Mutating a two-helix minibinder against an anti-sigma factor antagonist

The starting design was a 66-residue minibinder of two helices, and it had no reliably predicted position on its target, an anti-sigma factor antagonist from Pseudonocardiaceae.

Target sequence: MMSRMSSAEFQSLSIEVGQGPSGPVLSVRGEVDTVTAPELQAGVEQAMPGSGRVLVVDLSGVTFLSSAGLSVLVQAHQRAGEAGCEVRIVTNASTARVFQLTGLTETLRLFDSADAAREA

Starting design: SEEEIDAALRRGRASRRRILELIKRNIIRVIEELLAKRERTEEDEEVIDFLREAYQEIEEELEALA

Co-folded model of the target and the binder:
Amino acid sequence: MMSRMSSAEFQSLSIEVGQGPSGPVLSVRGEVDTVTAPELQAGVEQAMPGSGRVLVVDLSGVTFLSSAGLSVLVQAHQRAGEAGCEVRIVTNASTARVFQLTGLTETLRLFDSADAAREA
Amino acid sequence: SEEEIDAALRRGRASRRRILELIKRNIIRVIEELLAKRERTEEDEEVIDFLREAYQEIEEELEALA
Repeated sequence: MMSRMSSAEFQSLSIEVGQGPSGPVLSVRGEVDTVTAPELQAGVEQAMPGSGRVLVVDLSGVTFLSSAGLSVLVQAHQRAGEAGCEVRIVTNASTARVFQLTGLTETLRLFDSADAAREA
Repeated sequence: SEEEIDAALRRGRASRRRILELIKRNIIRVIEELLAKRERTEEDEEVIDFLREAYQEIEEELEALA
């Protein structure tokens, strides 16, 4: 084990993988910034399902979403399209505002709740 | 074939580049709108700071793709 695991005390991001009816659910909590965005990217890449399936990225527990996080999510959307699968993003009030202000509401598949993302 | 693989990789980079350029354009537009307001709230200033950081990070990504 590398001794540089001290980054845990600077990380404010946790990611848990679950399963929904159409595919995996990536539940994200905390802050997505330049330090933590690579963890989000790795989680998305690891969870990306096969053709015809859905990856739900649940940001309802995210308290801060930086530009690095936006880039990860847009790239996830693109890669899902190339793989023939779909990424659905669950927002809270804070992250929804970020998507709106950066002009991404028509680019990304955004949902107000996990139930809405699951049922879409 | 090797040519098909190379073309697919080139298309992937071009698609990512187009997406990043779209986000960058949106960021510039929003910043300009906020800076043009006669009265900016503290939330407006926080958004501007966020978008400036986003712009810089996107520039770095675009440079890496060049």

All structures and outcomes were computed rather than measured, with each effect judged by comparing predicted interfaces. Every step mutated the running best, which at first was the starting design. Mutations always refer to the binder, and target residues are identified as such.

Step 1. Introducing p.Arg16Lys/p.Asn26Asp into the binder lowered its predicted affinity. Both mutations lay in helix 1, one exchanging two positive side chains and the other turning a neutral amide into an acid. Neither design could be placed on the target with confidence, so contacts offered no explanation. The starting design was kept.

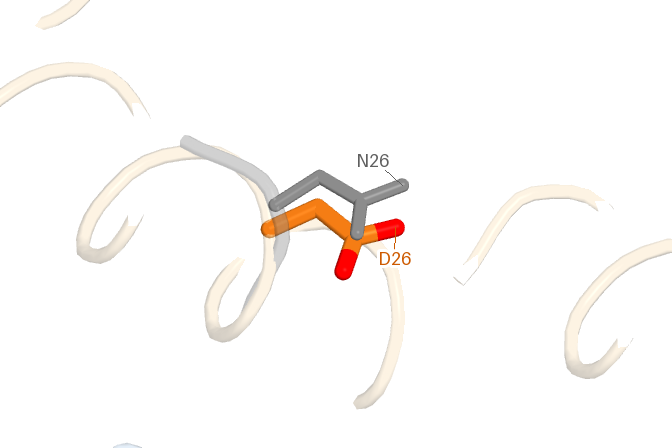
Close-up of p.Asn26Asp, with the old side chain gray and the new one orange; target residues, blue in other close-ups, were too distant to draw. Only one of the repeated predictions is pictured each time, with dashes for its possible hydrogen bonds; some don't hold up in repeat predictions, and the text doesn't count them.

Step 2. Relative to the running best, p.Glu43Arg/p.Phe50Trp/p.Glu57Met was predicted to be detrimental to binding. Along helix 2, it reversed one charge, enlarged an aromatic ring and replaced an acid with a hydrophobic chain. The binder's position remained uncertain, leaving the loss unexplained, and the set was dropped.

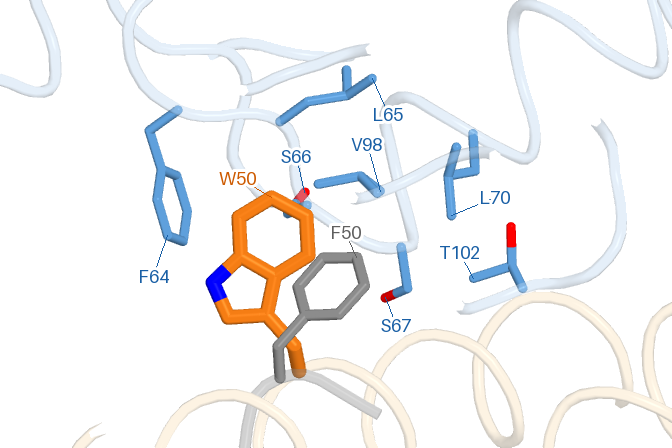
Close-up of p.Phe50Trp, with target residues including Phe64, Leu70, Val98 and Thr102.

Step 3. In the model, p.Arg29Tyr/p.Glu43Phe/p.Glu61Arg made a looser binder than the running best. An added aromatic residue on each helix and a charge reversal late in helix 2 still gave no dependable contacts to interpret. The starting design stayed.

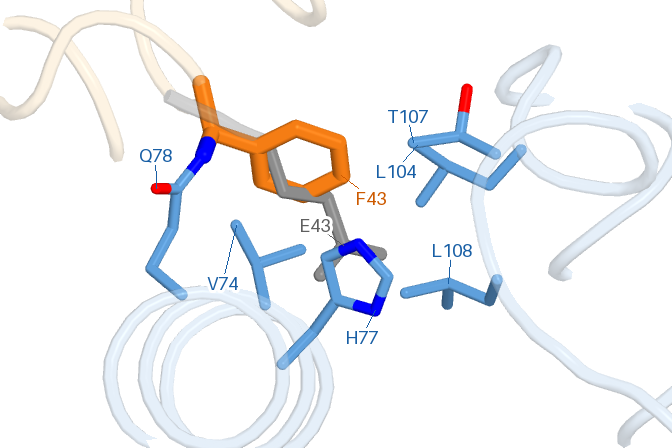
Overlay at p.Glu43Phe, with target residues including Val74, His77, Gln78 and Leu104.

Step 4. Next came p.Val47Met, and predicted binding worsened. This helix 2 position remained hydrophobic but took a longer, more flexible side chain. Neither version docked convincingly, so no particular clash could be identified, and methionine was not retained.

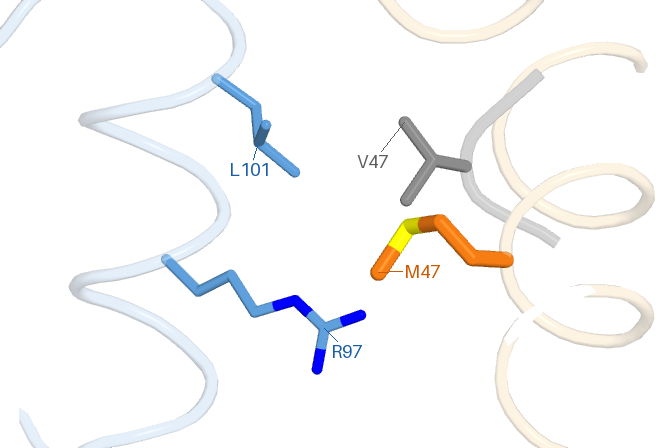
Close-up of p.Val47Met with target Arg97 and Leu101.

Step 5. Introducing p.Val47Ala raised the predicted affinity. The binder now took up a well-defined position, with Ala47 resting against target Leu101. Since both valine and methionine fared worse, the likely reason was size: a lone methyl group may have let helix 2 approach closely while still meeting the leucine with a nonpolar surface. This variant became the running best.

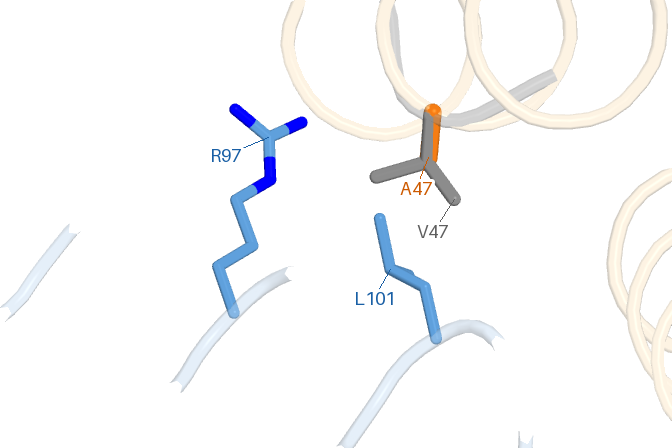
Overlay at p.Val47Ala with target Arg97 and Leu101.

Step 6. The combination p.Ile23Thr/p.Glu43Leu/p.Ala47Gly was predicted to be highly detrimental. Ile23 in helix 1 had packed against target Thr102 and Leu104, Ala47 had met target Leu101, and Glu43 had grazed target Arg97. The variant lost its defined position. Threonine offers less hydrophobic surface and glycine tends to destabilize helices, but their effects could not be separated. All three mutations were dropped.

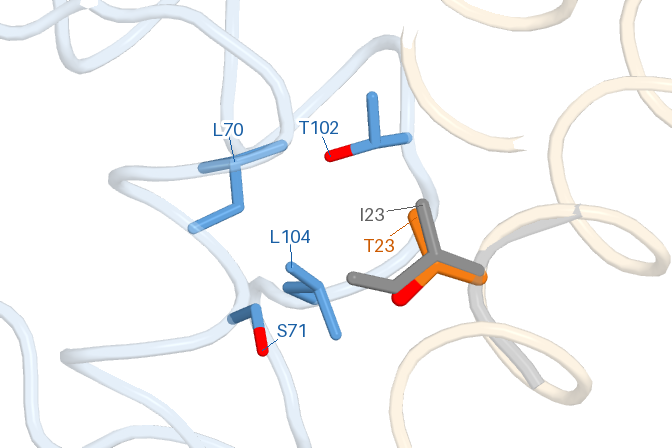
Overlay at p.Ile23Thr with target Leu70, Ser71, Thr102 and Leu104.

Step 7. By prediction, p.Ile58Glu made the design a looser binder. Ile58 in helix 2 had lain against target Ser67, whereas the glutamate variant could not be placed reliably. Partly burying a charge where a nonpolar side chain had packed was a plausible cost. Isoleucine stayed.

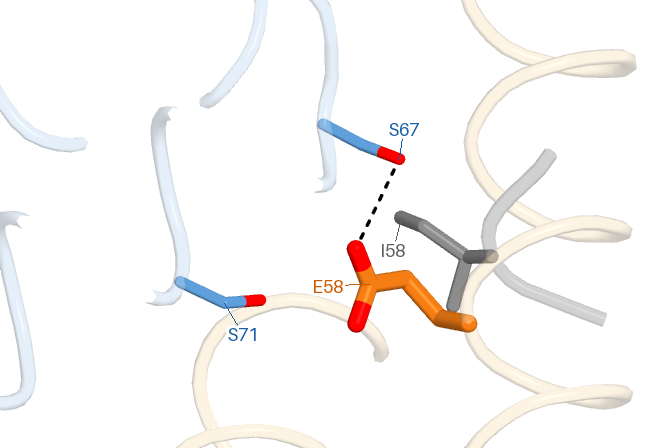
Close-up of p.Ile58Glu with target Ser67 and Ser71.

Step 8. With p.Arg16Leu/p.Glu61Leu, computed binding worsened sharply. Arg16 had lightly brushed target Gln41, Ser71 and Gln75, and Glu61 had packed against target Ala68. With the two leucines, the docking became uncertain. Leucine cannot form side-chain hydrogen bonds and may have suited the polar surroundings of position 16 poorly, although either mutation could have been responsible. Neither was kept.

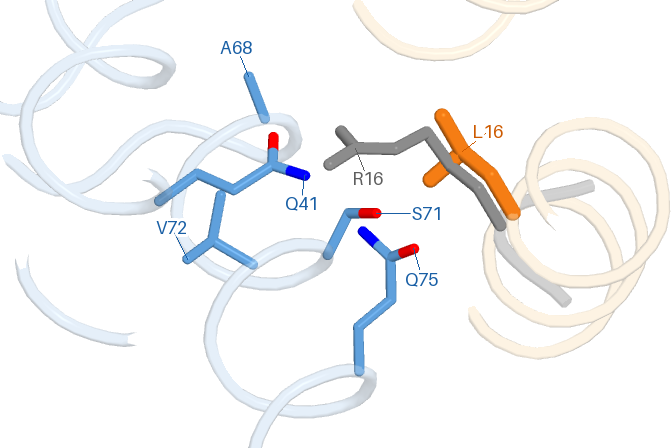
Close-up of p.Arg16Leu with target Gln41, Ala68, Ser71, Val72 and Gln75.

Step 9. Introducing p.Ser15Glu/p.Ile27Val into helix 1 greatly raised the predicted affinity. Ser15 had hydrogen-bonded to target Gln78. Glu15 instead packed against and hydrogen-bonded to target Gln75 and formed a salt bridge with target Arg79. Val27 only grazed target Thr102, where isoleucine had packed, while Ile23 gained packing against target Ser71. The new charge pair was an appealing explanation, but neither mutation was tested alone. Both were carried forward.

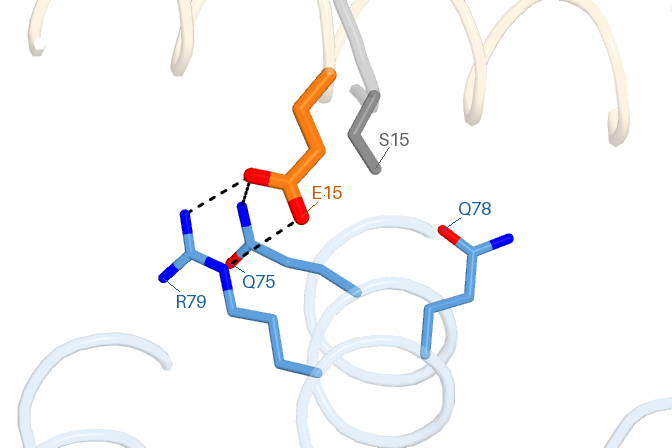
Close-up of p.Ser15Glu with target Gln75, Gln78 and Arg79.

Step 10. Relative to the running best, p.Leu20Phe/p.Leu22Phe/p.Asn26Leu was modelled as strongly detrimental. On helix 1, Phe20 extended its packing from target Ser71 to Ser67 and Ala68, and Phe22 exchanged a faint contact with target Leu104 for packing against target Val74 and Thr107. Leu26 met target Leu104 but gave up asparagine's hydrogen bonds to the backbone of target Thr102 and Gly103. Glu61 also lost its hydrogen bond to target Ser67 and its packing against target Ala68. The added packing apparently did not repay these losses, and the set was dropped.

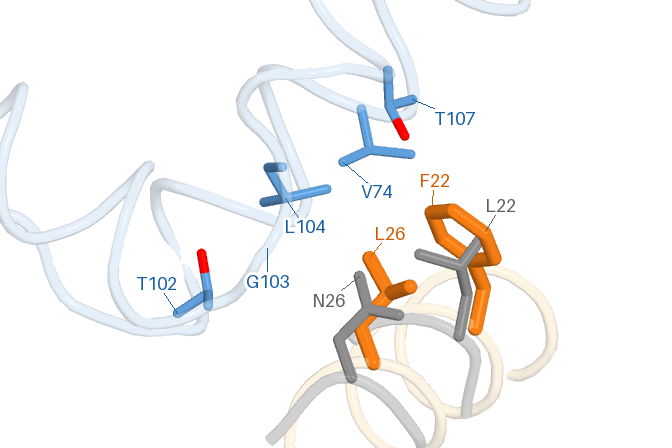
Close-up of p.Asn26Leu/p.Leu22Phe with target Val74, Thr102, Gly103, Leu104 and Thr107.

Step 11. The set p.Arg16Val/p.Glu57Asn/p.Glu61Gln gave a far looser binder in the model. Arg16 had hydrogen-bonded to target Gln41 and Ser71, Glu57 to target Ser66 and Ser67, and Glu61 to target Ser67 and the Ala68 backbone. Now Val16 packed against target Gln78, Asn57 merely packed against target Ser67, and Gln61 bonded to target Ser71. The binder shifted, and Glu15 lost its hold on target Gln75 and Arg79. The original polar contacts may therefore have helped align the helices, and the running best stood.

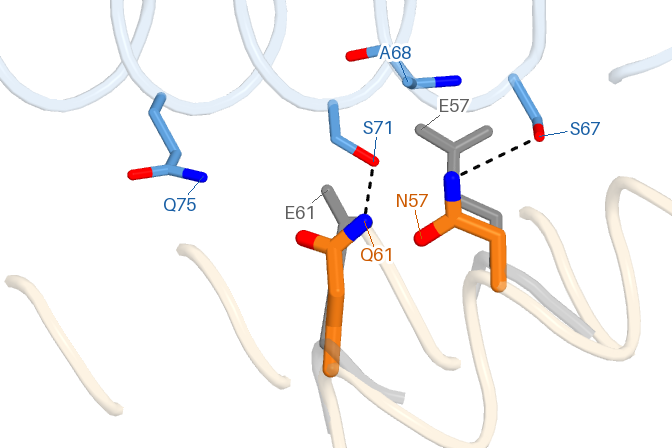
Overlay at p.Glu57Asn/p.Glu61Gln with target Ser67, Ala68, Ser71 and Gln75.

Step 12. For p.Ile23Asp/p.Val30Met/p.Leu51Tyr, predicted binding worsened greatly. Ile23 had packed against target Leu70 and Ser71, and Leu51 against target Leu101, which Val30 just reached. No dependable complex remained. A charge in place of the packed isoleucine, or crowding around target Leu101, could have accounted for this. The variant was discarded.

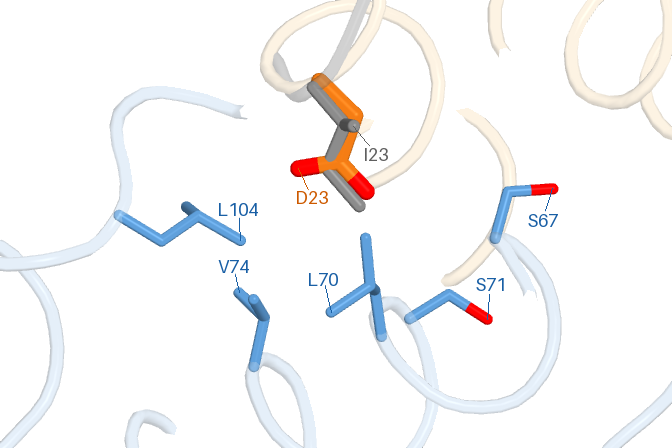
Overlay at p.Ile23Asp with target Ser67, Leu70, Ser71, Val74 and Leu104.

Step 13. Introducing p.Leu20Phe alone greatly lowered the predicted affinity. The ring packed against target Ser71, as leucine had, and the losses appeared elsewhere. Asn26 lost its hydrogen bond to the backbone of target Thr102, and Glu61 lost its bond to target Ser67 and its packing against target Ala68. In this background, the extra bulk seemed to disturb contacts on both helices. Leu20 stayed in the running best.

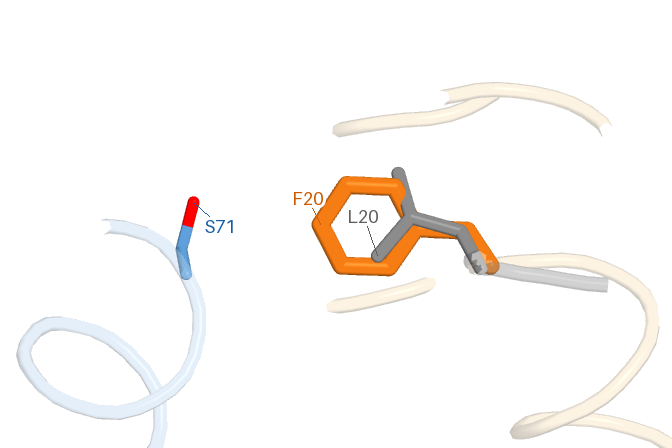
Overlay at p.Leu20Phe with target Ser71.

Step 14. The helix 2 set p.Glu43His/p.Phe50Leu/p.Leu51Glu was predicted to be severely detrimental. Glu43 had only skimmed target Arg97, but Phe50 had covered target Val98 and Leu101, and Leu51 had also pressed on that leucine. The variant had no trustworthy placement. Shrinking the aromatic residue and adding a charge probably spoiled this hydrophobic patch, though no single cause was isolated. The set was dropped.

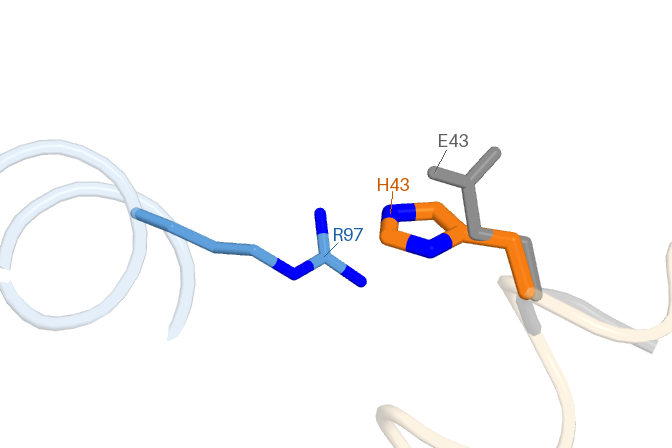
Overlay at p.Glu43His with target Arg97.

Step 15. By computation, p.Arg11Glu/p.Glu15Thr/p.Arg16Lys made a much looser binder. Position 11 in helix 1 had no consistent target contact in either form. Thr15 still packed against target Gln75 but lacked the hydrogen bond to it and the salt bridge to target Arg79. Lys16 scarcely reached target Ser71, whereas arginine had bonded to both it and target Gln41. These polar losses were the likely cause, and the running best was unchanged.

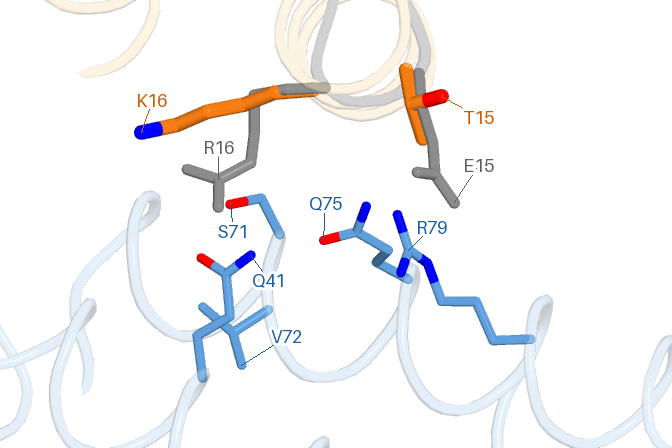
Close-up of p.Glu15Thr/p.Arg16Lys with target Gln41, Ser71, Val72, Gln75 and Arg79.

Step 16. With p.Arg16Gln/p.Glu43Asp, modelled binding worsened. Gln16 kept only a glancing contact with target Ser71 in place of arginine's hydrogen bonds, and Ile23 stopped packing against that serine. Asp43 brushed target Arg97 much as glutamate had. The contacts suggested that arginine's reach and multiple hydrogen-bond donors mattered, although the paired mutations left this unproven. Neither was retained.

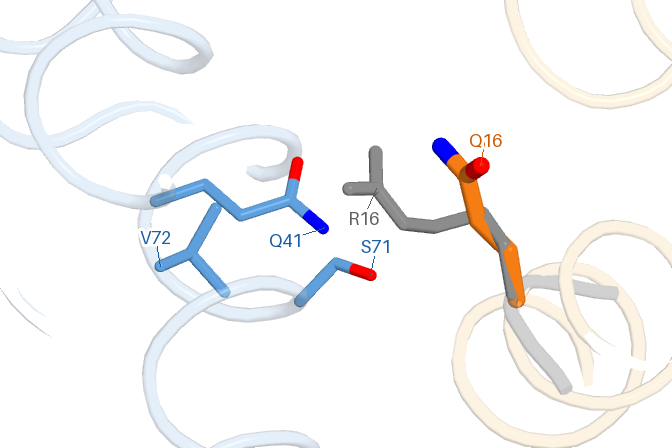
Close-up of p.Arg16Gln with target Gln41, Ser71 and Val72.

Step 17. Introducing p.Leu20Phe/p.Ala54Met/p.Glu61His raised the predicted affinity. Ala54 in helix 2 had made no lasting contact, but Met54 reached target Ser67, Leu70 and Thr102. Phe20 packed against target Ser67 and Ala68 as well as Ser71. His61 rested on target Thr34, replacing glutamate's contacts with target Ser67 and Ala68. Phe20 alone had been harmful, so its companions evidently mattered. Methionine may have filled an empty space, and histidine may have removed the reliance on the Glu61 contacts that the ring had disrupted. All three were carried forward.

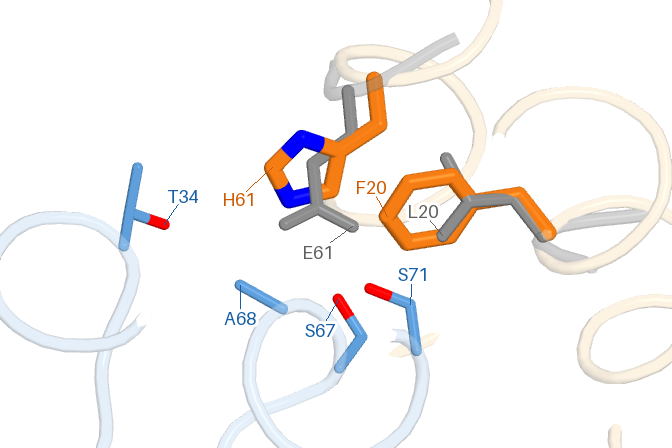
Close-up of p.Glu61His/p.Leu20Phe with target Thr34, Ser67, Ala68 and Ser71.

Step 18. Relative to the running best, p.Val30Thr was predicted to be beneficial. Val30 in helix 1 had made only marginal contact with target Leu101 and Gly103. Thr30 packed against target Leu101 and hydrogen-bonded to its backbone. Threonine keeps valine's branched shape while supplying a hydroxyl, and that gain apparently outweighed the loss of a bond between Glu57 and the backbone of target Ser67. The mutation was kept.

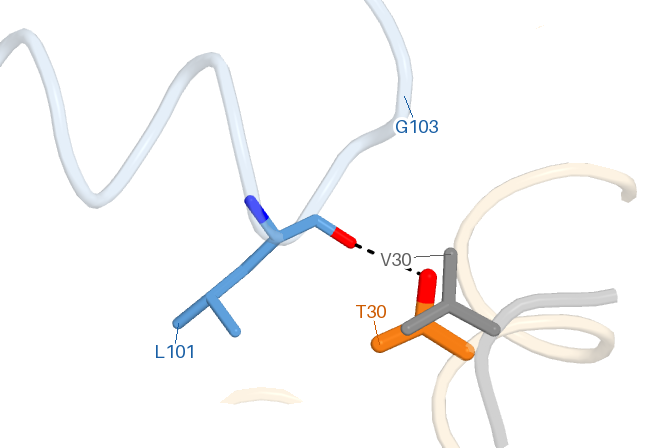
Close-up of p.Val30Thr with target Leu101 and Gly103.

The best design overall came from step 18 and carried p.Ser15Glu/p.Leu20Phe/p.Ile27Val/p.Val30Thr/p.Val47Ala/p.Ala54Met/p.Glu61His. Its interface was modelled with confidence, and its predicted binding was far better than that of the starting design.

Final design: SEEEIDAALRRGRAERRRIFELIKRNVIRTIEELLAKRERTEEDEEAIDFLREMYQEIEEHLEALA

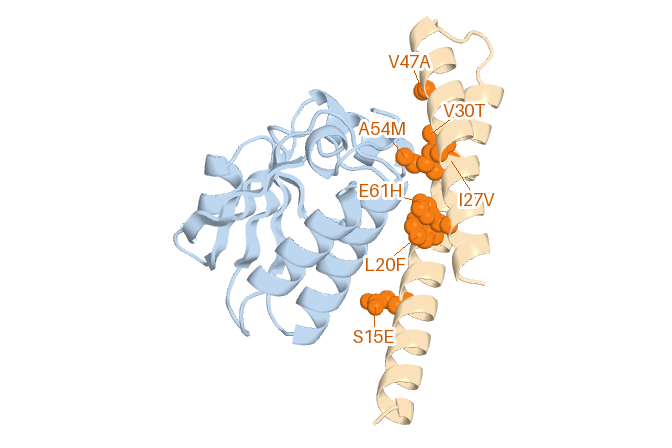
The whole final complex, with the target pale blue, the binder pale orange and the side chains that differ from the start as orange spheres.

Against this target, the predictions favored a closely fitted hydrophobic center. On helix 2, that meant a small alanine at position 47, with Phe50 and Leu51, around target Leu101, a long methionine at 54 reaching target Leu70, and a nonpolar Ile58 against target Ser67. On helix 1, Ile19 and Ile23 covered the target helix between Leu70 and Gln78, although position 19 was never varied. Phe20 and His61 were favored only as a package with Met54.

Around this center, the predictions favored specific polar partners: glutamate at 15 for target Gln75 and Arg79, arginine at 16 for target Gln41, Ser71 and Gln75, and short hydrogen-bonding side chains, Asn26 and Thr30, for the target backbone from Leu101 to Gly103. Glu43 paired with target Arg97, and Glu57 bonded to target Ser67. Only Ala47 and Thr30 were shown to help as single mutations. The predictions argued against valine or methionine at 47, an acid at 58, and phenylalanine at 20 on its own. They also disfavored combinations that put acids at 23 or 51, replaced Arg16, or traded hydrogen bonds to the target's Thr102 and Gly103 for hydrophobic bulk.